Mutating a minibinder against an ABC transporter ATPase

How does a small helical protein hold on to a surface where oily side chains lie among charges and exposed backbone groups? Covering nonpolar surface is generally favorable, but a polar group that loses its water needs a partner in return. That is the problem posed by our target, an ABC transporter ATPase from a Saprospiraceae bacterium.

The target sequence: MLNFIAFPENSRIWIYSSDRIISDDKIPYVHNTIQEFTNSWTSHQQGLVAGGGILHNFFIVLVVNEELNTPGGCSIDKSVHFIQDLGKKLQVDFFNRMMVHYIQNEEVHVIHLEKISEVLKAGVMNENTLFFNSLVSNKKDFINQWLTPLKDSWINKFLE

The starting minibinder, 66 residues long: RRRSPRAQLILLLLRRVSKFFSPDDDDGDRERLRRLRERVASSGEPTESDFEFVLEASFAIVDRFR

Computed backbone of the complex, before any changes:
Amino acid sequence: MLNFIAFPENSRIWIYSSDRIISDDKIPYVHNTIQEFTNSWTSHQQGLVAGGGILHNFFIVLVVNEELNTPGGCSIDKSVHFIQDLGKKLQVDFFNRMMVHYIQNEEVHVIHLEKISEVLKAGVMNENTLFFNSLVSNKKDFINQWLTPLKDSWINKFLE
Amino acid sequence: RRRSPRAQLILLLLRRVSKFFSPDDDDGDRERLRRLRERVASSGEPTESDFEFVLEASFAIVDRFR
């Protein structure tokens, strides 16, 4: 992983969350492939100051320091295509917005959005259960808001 | 007793990272992570700097694979 600490707070963040767990034996492959992509990632015919990695066997995080060069639409499209291709190789889906991730029993779990009301009624989780917010878009929000209680999350709007 | 979301995330990350330290590691980072785990587990509130350190260690976990 590149030096994440050195990225400014306003650095651009993308989080891609897989619909199922990526086994430990695949993590070195995923990591190395991400490094190859971020090391060669360009915009406006210049290199981006970028890094990335995988967390919790589910989350690919890409970060760009936008102070010198910002990603244009084509460059962002290349990163989306990279993640799509990686998901195909891993046989997972990083783009299923109906799959959401939460912490239970000190582990990361994934569940379909439509099942949350059922598990709330059954007492399996509650309004304070911590969910990952993959919609954060900068480093400051990643540090402070990536993990939020269900009651404070965008997911809460779908529980009526 | 309910821990903050940041504290819970840090403990989750530390659990993952600690599995990959070997006896051959320079103990500086391992000891710092251990002390952080103890402090957060005993009701300490982690700083943003604590979280950044744990994230950096978490992103570098592959460097500890054999």
């Amino acid at each position: 992983m590149l030096n994440f600490i050195a990225f400014p707070e306003n650095s651009r963040i993308w989080i891609y969350s897989s619909d199922r767990i990526i086994s430990d034996d695949k993590i070195p492959y995923v990591h190395n492939t991400i490094q190859e992509f971020t090391n060669s990632w360009t915009s406006h015919q210049q290199g981006l100051v970028a890094g990335g990695g995988i967390l919790h066997n589910f989350f690919i995080v890409l970060v760009v320091n936008e102070e010198l060069n910002t990603p244009g639409g084509c460059s962002i499209d290349k990163s989306v295509h990279f993640i799509q291709d990686l998901g195909k190789k891993l046989q997972v889906d990083f783009f299923n917005r109906m799959m959401v991730h939460y912490i239970q029993n000190e582990e990361v779990h994934v569940i379909h959005l439509e099942k949350i009301s059922e598990v709330l009624k059954a007492g399996v989780m509650n309004e304070n259960t911590l969910f990952f917010n993959s919609l954060v878009s900068n480093k400051k929000d990643f540090i402070n808001q990536w993990l939020t209680p269900l009651k404070d999350s965008w997911i809460n709007k779908f529980l009526e | 007793r309910r821990r903050s979301p940041r504290a819970q995330l840090i403990l989750l990350l530390l659990r993952r990272v600690s599995k990959f330290f070997s006896p051959d590691d320079d103990d500086g980072d391992r000891e710092r992570l251990r002390r952080l785990r103890e402090r957060v587990a005993s009701s300490g509130e982690p700083t943003e700097s604590d979280f950044e350190f744990v994230l950096e260690a978490s992103f570098a976990i592959v460097d500890r694979f054999r």

Every structure and verdict here comes from computed predictions of the interface, not from measurement. The binder meets the target through its first and third helices. We make each mutant from the incumbent, the best design so far, and judge it against that design.

1. What is the predicted effect of E52G on binding? Negative. In the binder's third helix, Glu52 lies against the target's Lys139 and Ile143 and forms a salt bridge with the lysine. Glycine gives up those contacts and only grazes target Ile5, while binder Glu48 loses its hold on target Ile143 and Asn144. The missing side chain is a likely cause, and glycine's flexibility may also loosen the helix.

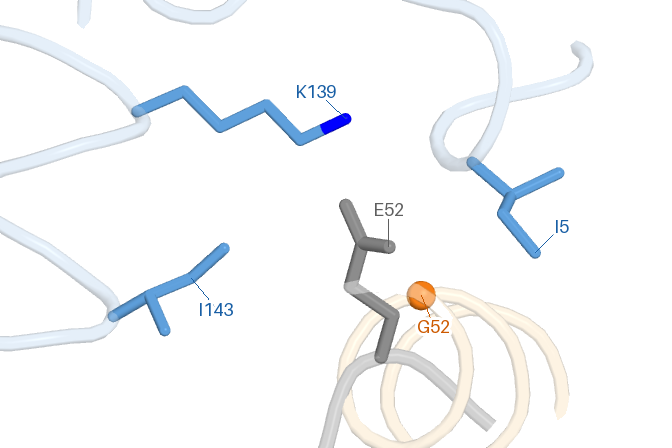
E52G beside target Ile5, Lys139 and Ile143, with the old side chain gray, the new residue orange and the target residues blue. Each close-up shows one of several predicted models, with close polar atoms joined by dashes; the text goes by what most predictions agree on, which may be fewer bonds.

2. Hypothetically, would E52K make this binder worse or better? Far worse, by prediction. The mutant cannot be placed reliably on the target, so we have no new contacts to read. The old ones suggest a reason: a negative charge paired with target Lys139 has become a positive charge that could repel it.

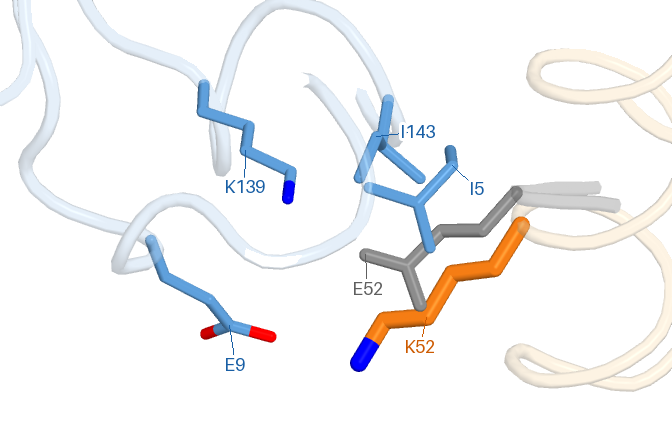
E52K with target Ile5, Glu9, Lys139 and Ile143.

3. Would you estimate that F53W improves, impairs or maintains binding? It likely impairs it. The binder's Phe53, in the third helix, only brushes target Ile5, and the larger tryptophan does no more. Elsewhere, binder Val62 gains contact with target Ile27, and binder Glu48 loses its hydrogen bond to target Asn144. The contacts at the mutated position do not explain the decline.

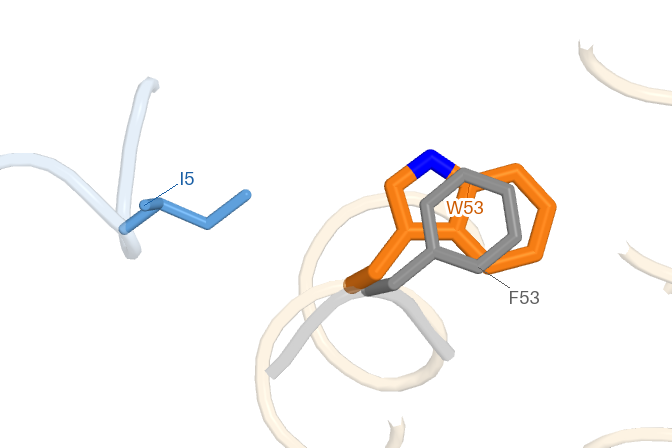
F53W next to target Ile5.

4. Is the interaction with the target likely to be reinforced by L13R? No, it is likely undermined. Leu13, in the binder's first helix, rests against target His56. With arginine there, no dependable arrangement of the complex emerges. A reasonable inference is that a long, charged side chain fits poorly where a compact hydrophobic one meets the histidine ring.

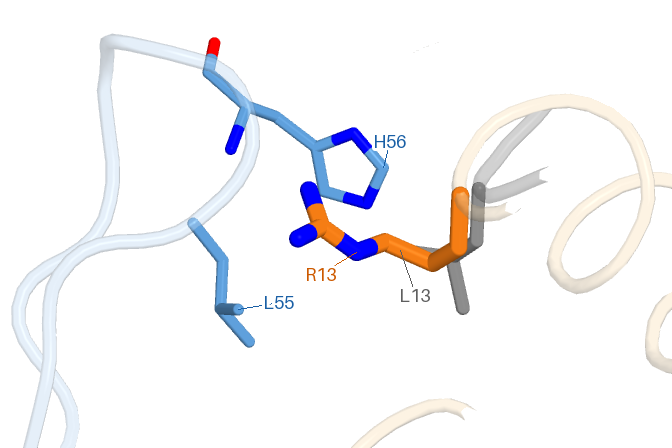
L13R with target Leu55 and His56.

5. What effect should we expect L12I to have on binding? Neutral. The binder's Leu12, in the first helix, touches target His56, Ile103 and Glu106. Isoleucine keeps the last two but leaves the histidine, and binder Phe65 slips off target Pro28. A hydrophobic residue of the same size seems to serve about as well, and the starting design remains the incumbent.

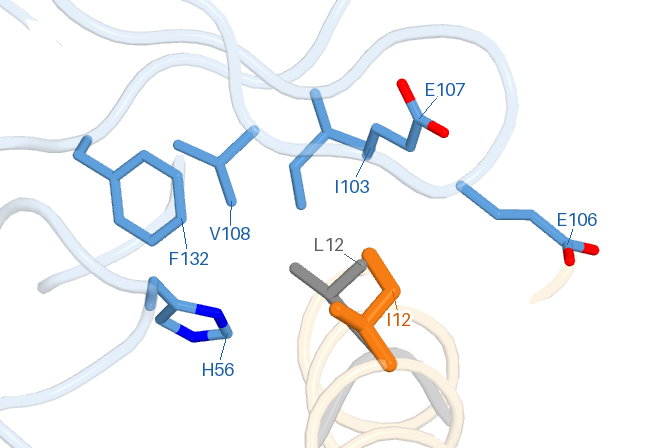
L12I among target His56, Ile103, Glu106, Glu107, Val108 and Phe132.

6. Suppose we make R16Q+E52K: would binding be worse or better? Worse, the prediction says. In the first helix, binder Arg16 forms a salt bridge with target Asp24 and a hydrogen bond with Asn57. Glutamine instead hydrogen-bonds to the target backbone at Ile54 and His56 and leans on Leu55 between them. Binder Lys52 abandons target Lys139 and Ile143 for Ile5. The binder shifts, bringing its Arg3 to target Glu106 and its Phe20 to target Ile27, while its Leu9, Leu12 and Glu48 each lose some packing. The setback is milder than with E52K alone, perhaps because Gln16 supports an arrangement that keeps the two lysines apart.

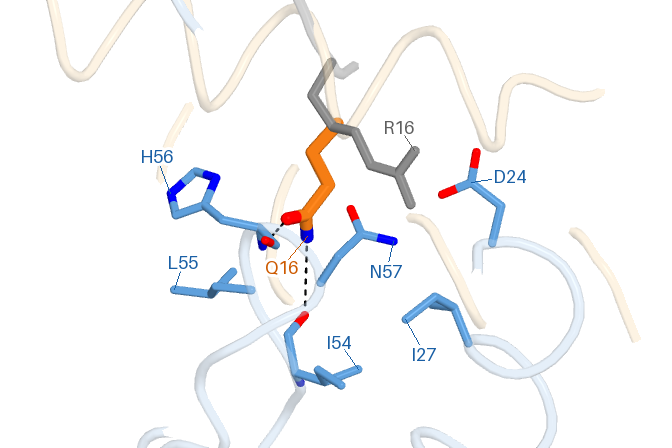
R16Q with target Asp24, Ile27, Ile54, Leu55, His56 and Asn57.

7. What is your estimate for F59R+V62I: does it improve, impair or maintain binding? It likely impairs it severely. In the incumbent's third helix, Phe59 nestles among target Phe4, Gly53, Leu55 and Val61, while the binder's Val62 meets target Pro28 and His31. The mutant yields no trustworthy complex. Putting a charge into that nonpolar patch is the natural suspect, but neither mutation is tested alone, so we cannot divide the blame.

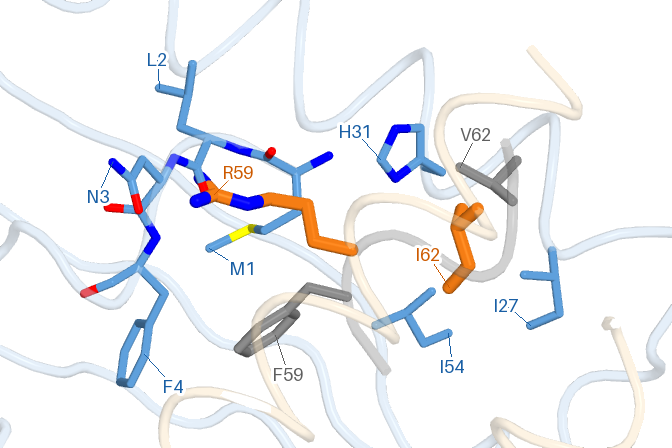
F59R+V62I laid onto the incumbent's pose, with target residues including Phe4, Ile27, His31 and Ile54.

8. Should we expect L9V to reinforce the interaction? No, it likely undermines it. From the first helix, binder Leu9 reaches a hydrophobic cluster of target Phe132, Trp146 and Leu147. Valine, one carbon shorter, retains only Leu147. Being oily is apparently not enough here, since the side chain must also reach the aromatic rings.

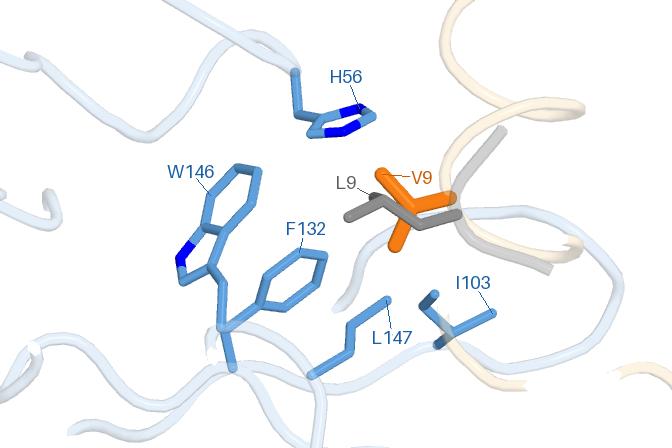
L9V with target His56, Ile103, Phe132, Trp146 and Leu147.

9. Which word describes the predicted effect of F20K+F65I on binding? Neutral. Position 20, in the binder's first helix, makes no lasting contact as either phenylalanine or lysine. In the third helix, Phe65 lies on target Ile27 and Pro28; isoleucine lets go of both, while binder Asp63 gains a hydrogen bond to target His31. Either the ring contributes little or the changes offset each other. Neither mutation is kept.

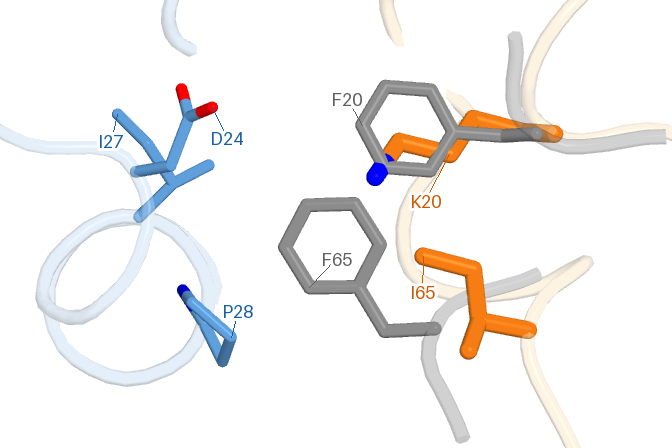
F20K+F65I with target Asp24, Ile27 and Pro28.

10. Would F20L+E56Q, hypothetically, make binding worse or better? Neither, as computed. Leucine at binder position 20 finds no consistent partner. In the binder's third helix, Glu56 lies along target Asn3, Phe4 and Ile5 and hydrogen-bonds to the Phe4 backbone. Glutamine keeps that bond and adds one to the Ile5 backbone, but gives up packing against Phe4. The pair brings no net gain, so the incumbent stays.

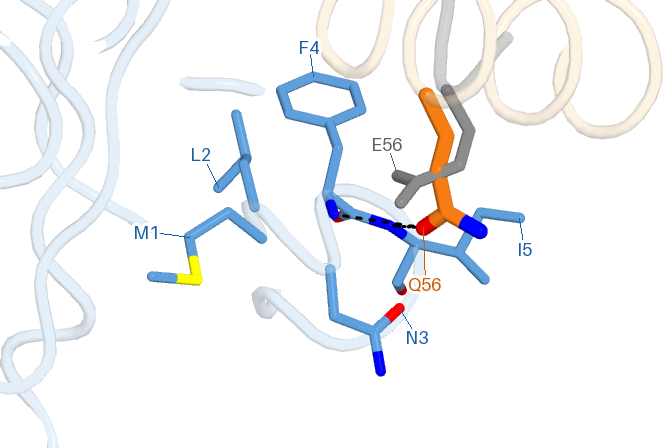
E56Q beside target Met1, Leu2, Asn3, Phe4 and Ile5.

11. Do you expect P5W to improve, impair or maintain binding? It likely impairs it. Pro5, near the start of the binder's first helix, touches target Leu130. Tryptophan keeps that contact and adds target Asn144 and Leu147, so the contacts do not account for the result. Perhaps proline helps the helix begin, or the bulky ring is awkward to accommodate.

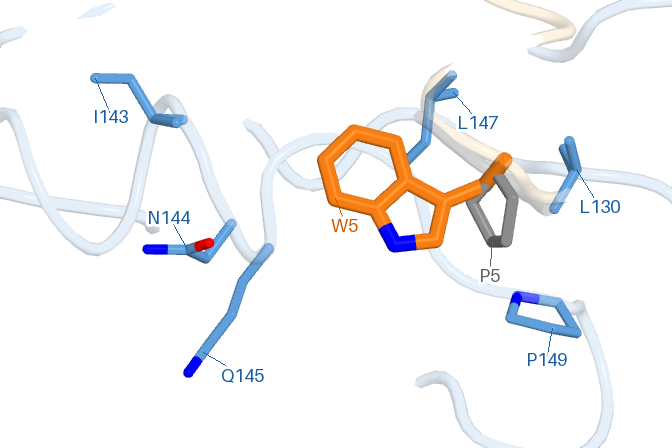
P5W with target Leu130, Ile143, Asn144, Gln145, Leu147 and Pro149.

12. Is E56P likely to reinforce the interaction? No, it likely undermines it badly. The binder's Glu56 holds the target backbone at Phe4, whereas the proline mutant has no credible placement. Proline cannot make that side-chain hydrogen bond, and it lacks the backbone NH that a helix relies on. Either could explain why it fares so much worse than glutamate or glutamine.

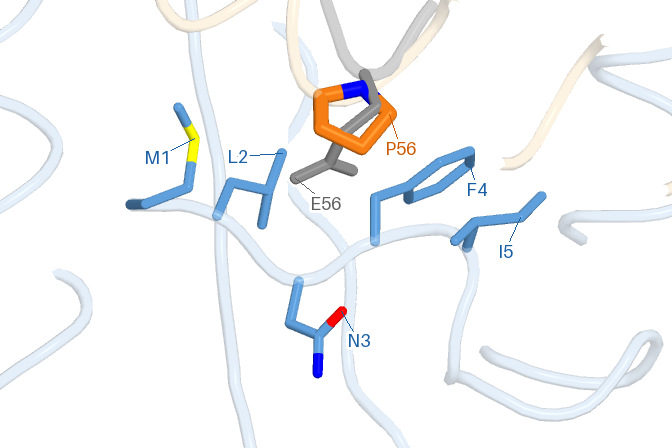
E56P beside target Met1 through Ile5.

13. How is F20W+V62L predicted to affect binding? Positively. Where binder Phe20 has no stable partner, tryptophan reaches target Pro28. At binder position 62, leucine keeps valine's contact with target His31 and trades Pro28 for Ile27. The binder's Pro5, Phe51 and Leu55 also gain contact with the target's Leu147, Phe142 and Leu55, respectively, although binder Phe59 leaves target Phe4 and Val61. The larger side chains may cover the target helix around Pro28 more fully, but we cannot credit either alone. This mutant becomes the incumbent.

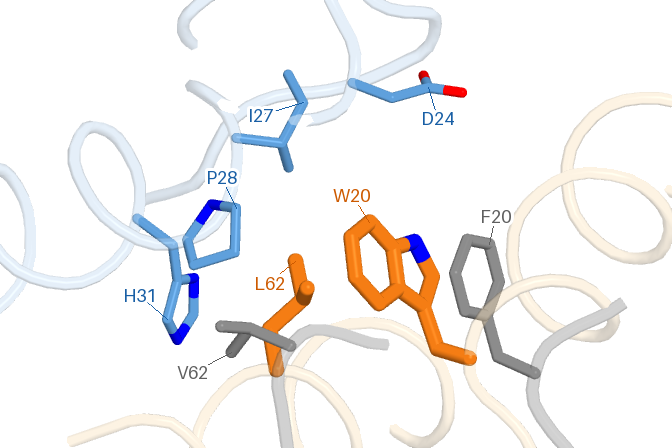
F20W+V62L with target Asp24, Ile27, Pro28 and His31.

14. Would E56Q make this incumbent worse or better at binding? Better, by prediction. Here binder Glu56 hydrogen-bonds to the target backbone at Asn3 and Phe4. Glutamine bonds at Phe4 and Ile5 instead, still resting against Asn3 and Ile5. Its amide can both donate and accept hydrogen bonds and carries no charge to strip of water, which may outweigh some packing lost by binder Phe51, Phe59 and Arg66. Recall that the same mutation brings no gain alongside F20L in the starting design, so its value seems to depend on the surrounding sequence. We carry Gln56 forward.

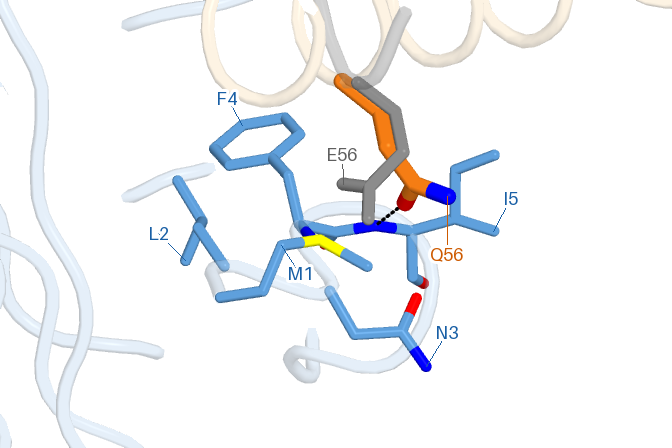
E56Q with the target's Met1, Leu2, Asn3, Phe4 and Ile5.

15. By your estimate, does F53L improve, impair or maintain binding? It likely maintains it. Like phenylalanine, leucine at binder position 53 scarcely reaches target Ile5. Binder Arg66 picks up target His31, Asn32 and Gln35, with no evident benefit. The ring appears dispensable, although the earlier tryptophan warns us that a position with little contact can still matter. The incumbent keeps Phe53.

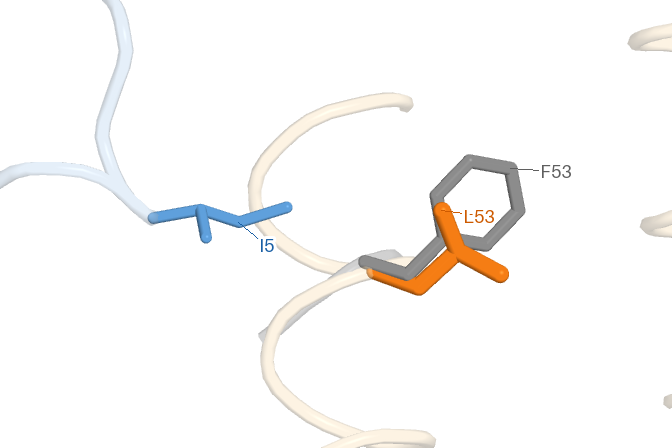
F53L next to target Ile5.

16. Is the interaction likely to be reinforced by L55I? Yes, it likely is. The binder's Leu55, in the third helix, sits against target Phe4 and Phe142. Isoleucine keeps both and also meets the target's own Leu55. Binder Leu13 now reaches that leucine too, while binder Phe51 regains target Phe142 and binder Phe59 adds target Gly52. Moving the side chain's branch nearer the backbone may let this hydrophobic cluster fit more snugly. The mutation is kept.

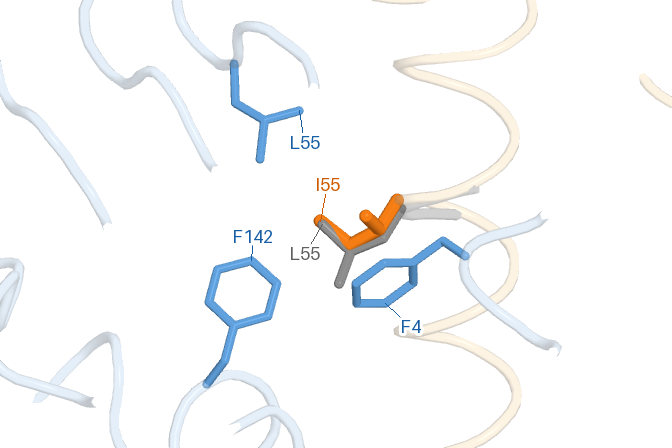
L55I with target Phe4, Leu55 and Phe142.

The best design overall carries F20W+L55I+E56Q+V62L. It is predicted to bind far better than the starting design, and its interface is modelled with confidence.

Its sequence: RRRSPRAQLILLLLRRVSKWFSPDDDDGDRERLRRLRERVASSGEPTESDFEFVIQASFAILDRFR

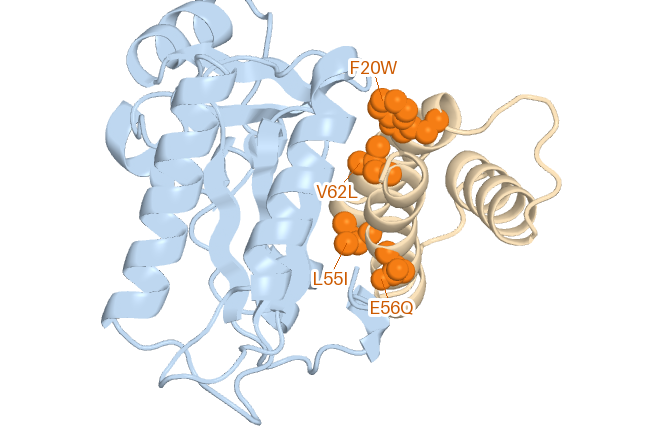
The whole final complex, with the target pale blue, the binder pale orange and the side chains that differ from the start as orange spheres.

So what does this target want from a binder? The predictions favor closely fitted hydrophobic side chains on both helices. On the binder's first helix, that means Leu9 reaching target Phe132 and Trp146, leucine or isoleucine at 12 against target Ile103, and Leu13 beside target His56. On the third, it means Ile55 among target Phe4, Leu55 and Phe142, and probably a nonpolar ring at binder position 59. The binder's Trp20 and Leu62 are favored as a pair over target Ile27, Pro28 and His31.

Among the polar contacts, the predictions favor glutamate at binder position 52, facing target Lys139, and, with Trp20 and Leu62 in place, glutamine at 56 to hydrogen-bond with the target's N-terminal backbone. On the binder, they disfavor glycine or lysine at 52, arginine at 13 and probably at 59, a shorter side chain at 9, proline at 56, and tryptophan at 5 or 53.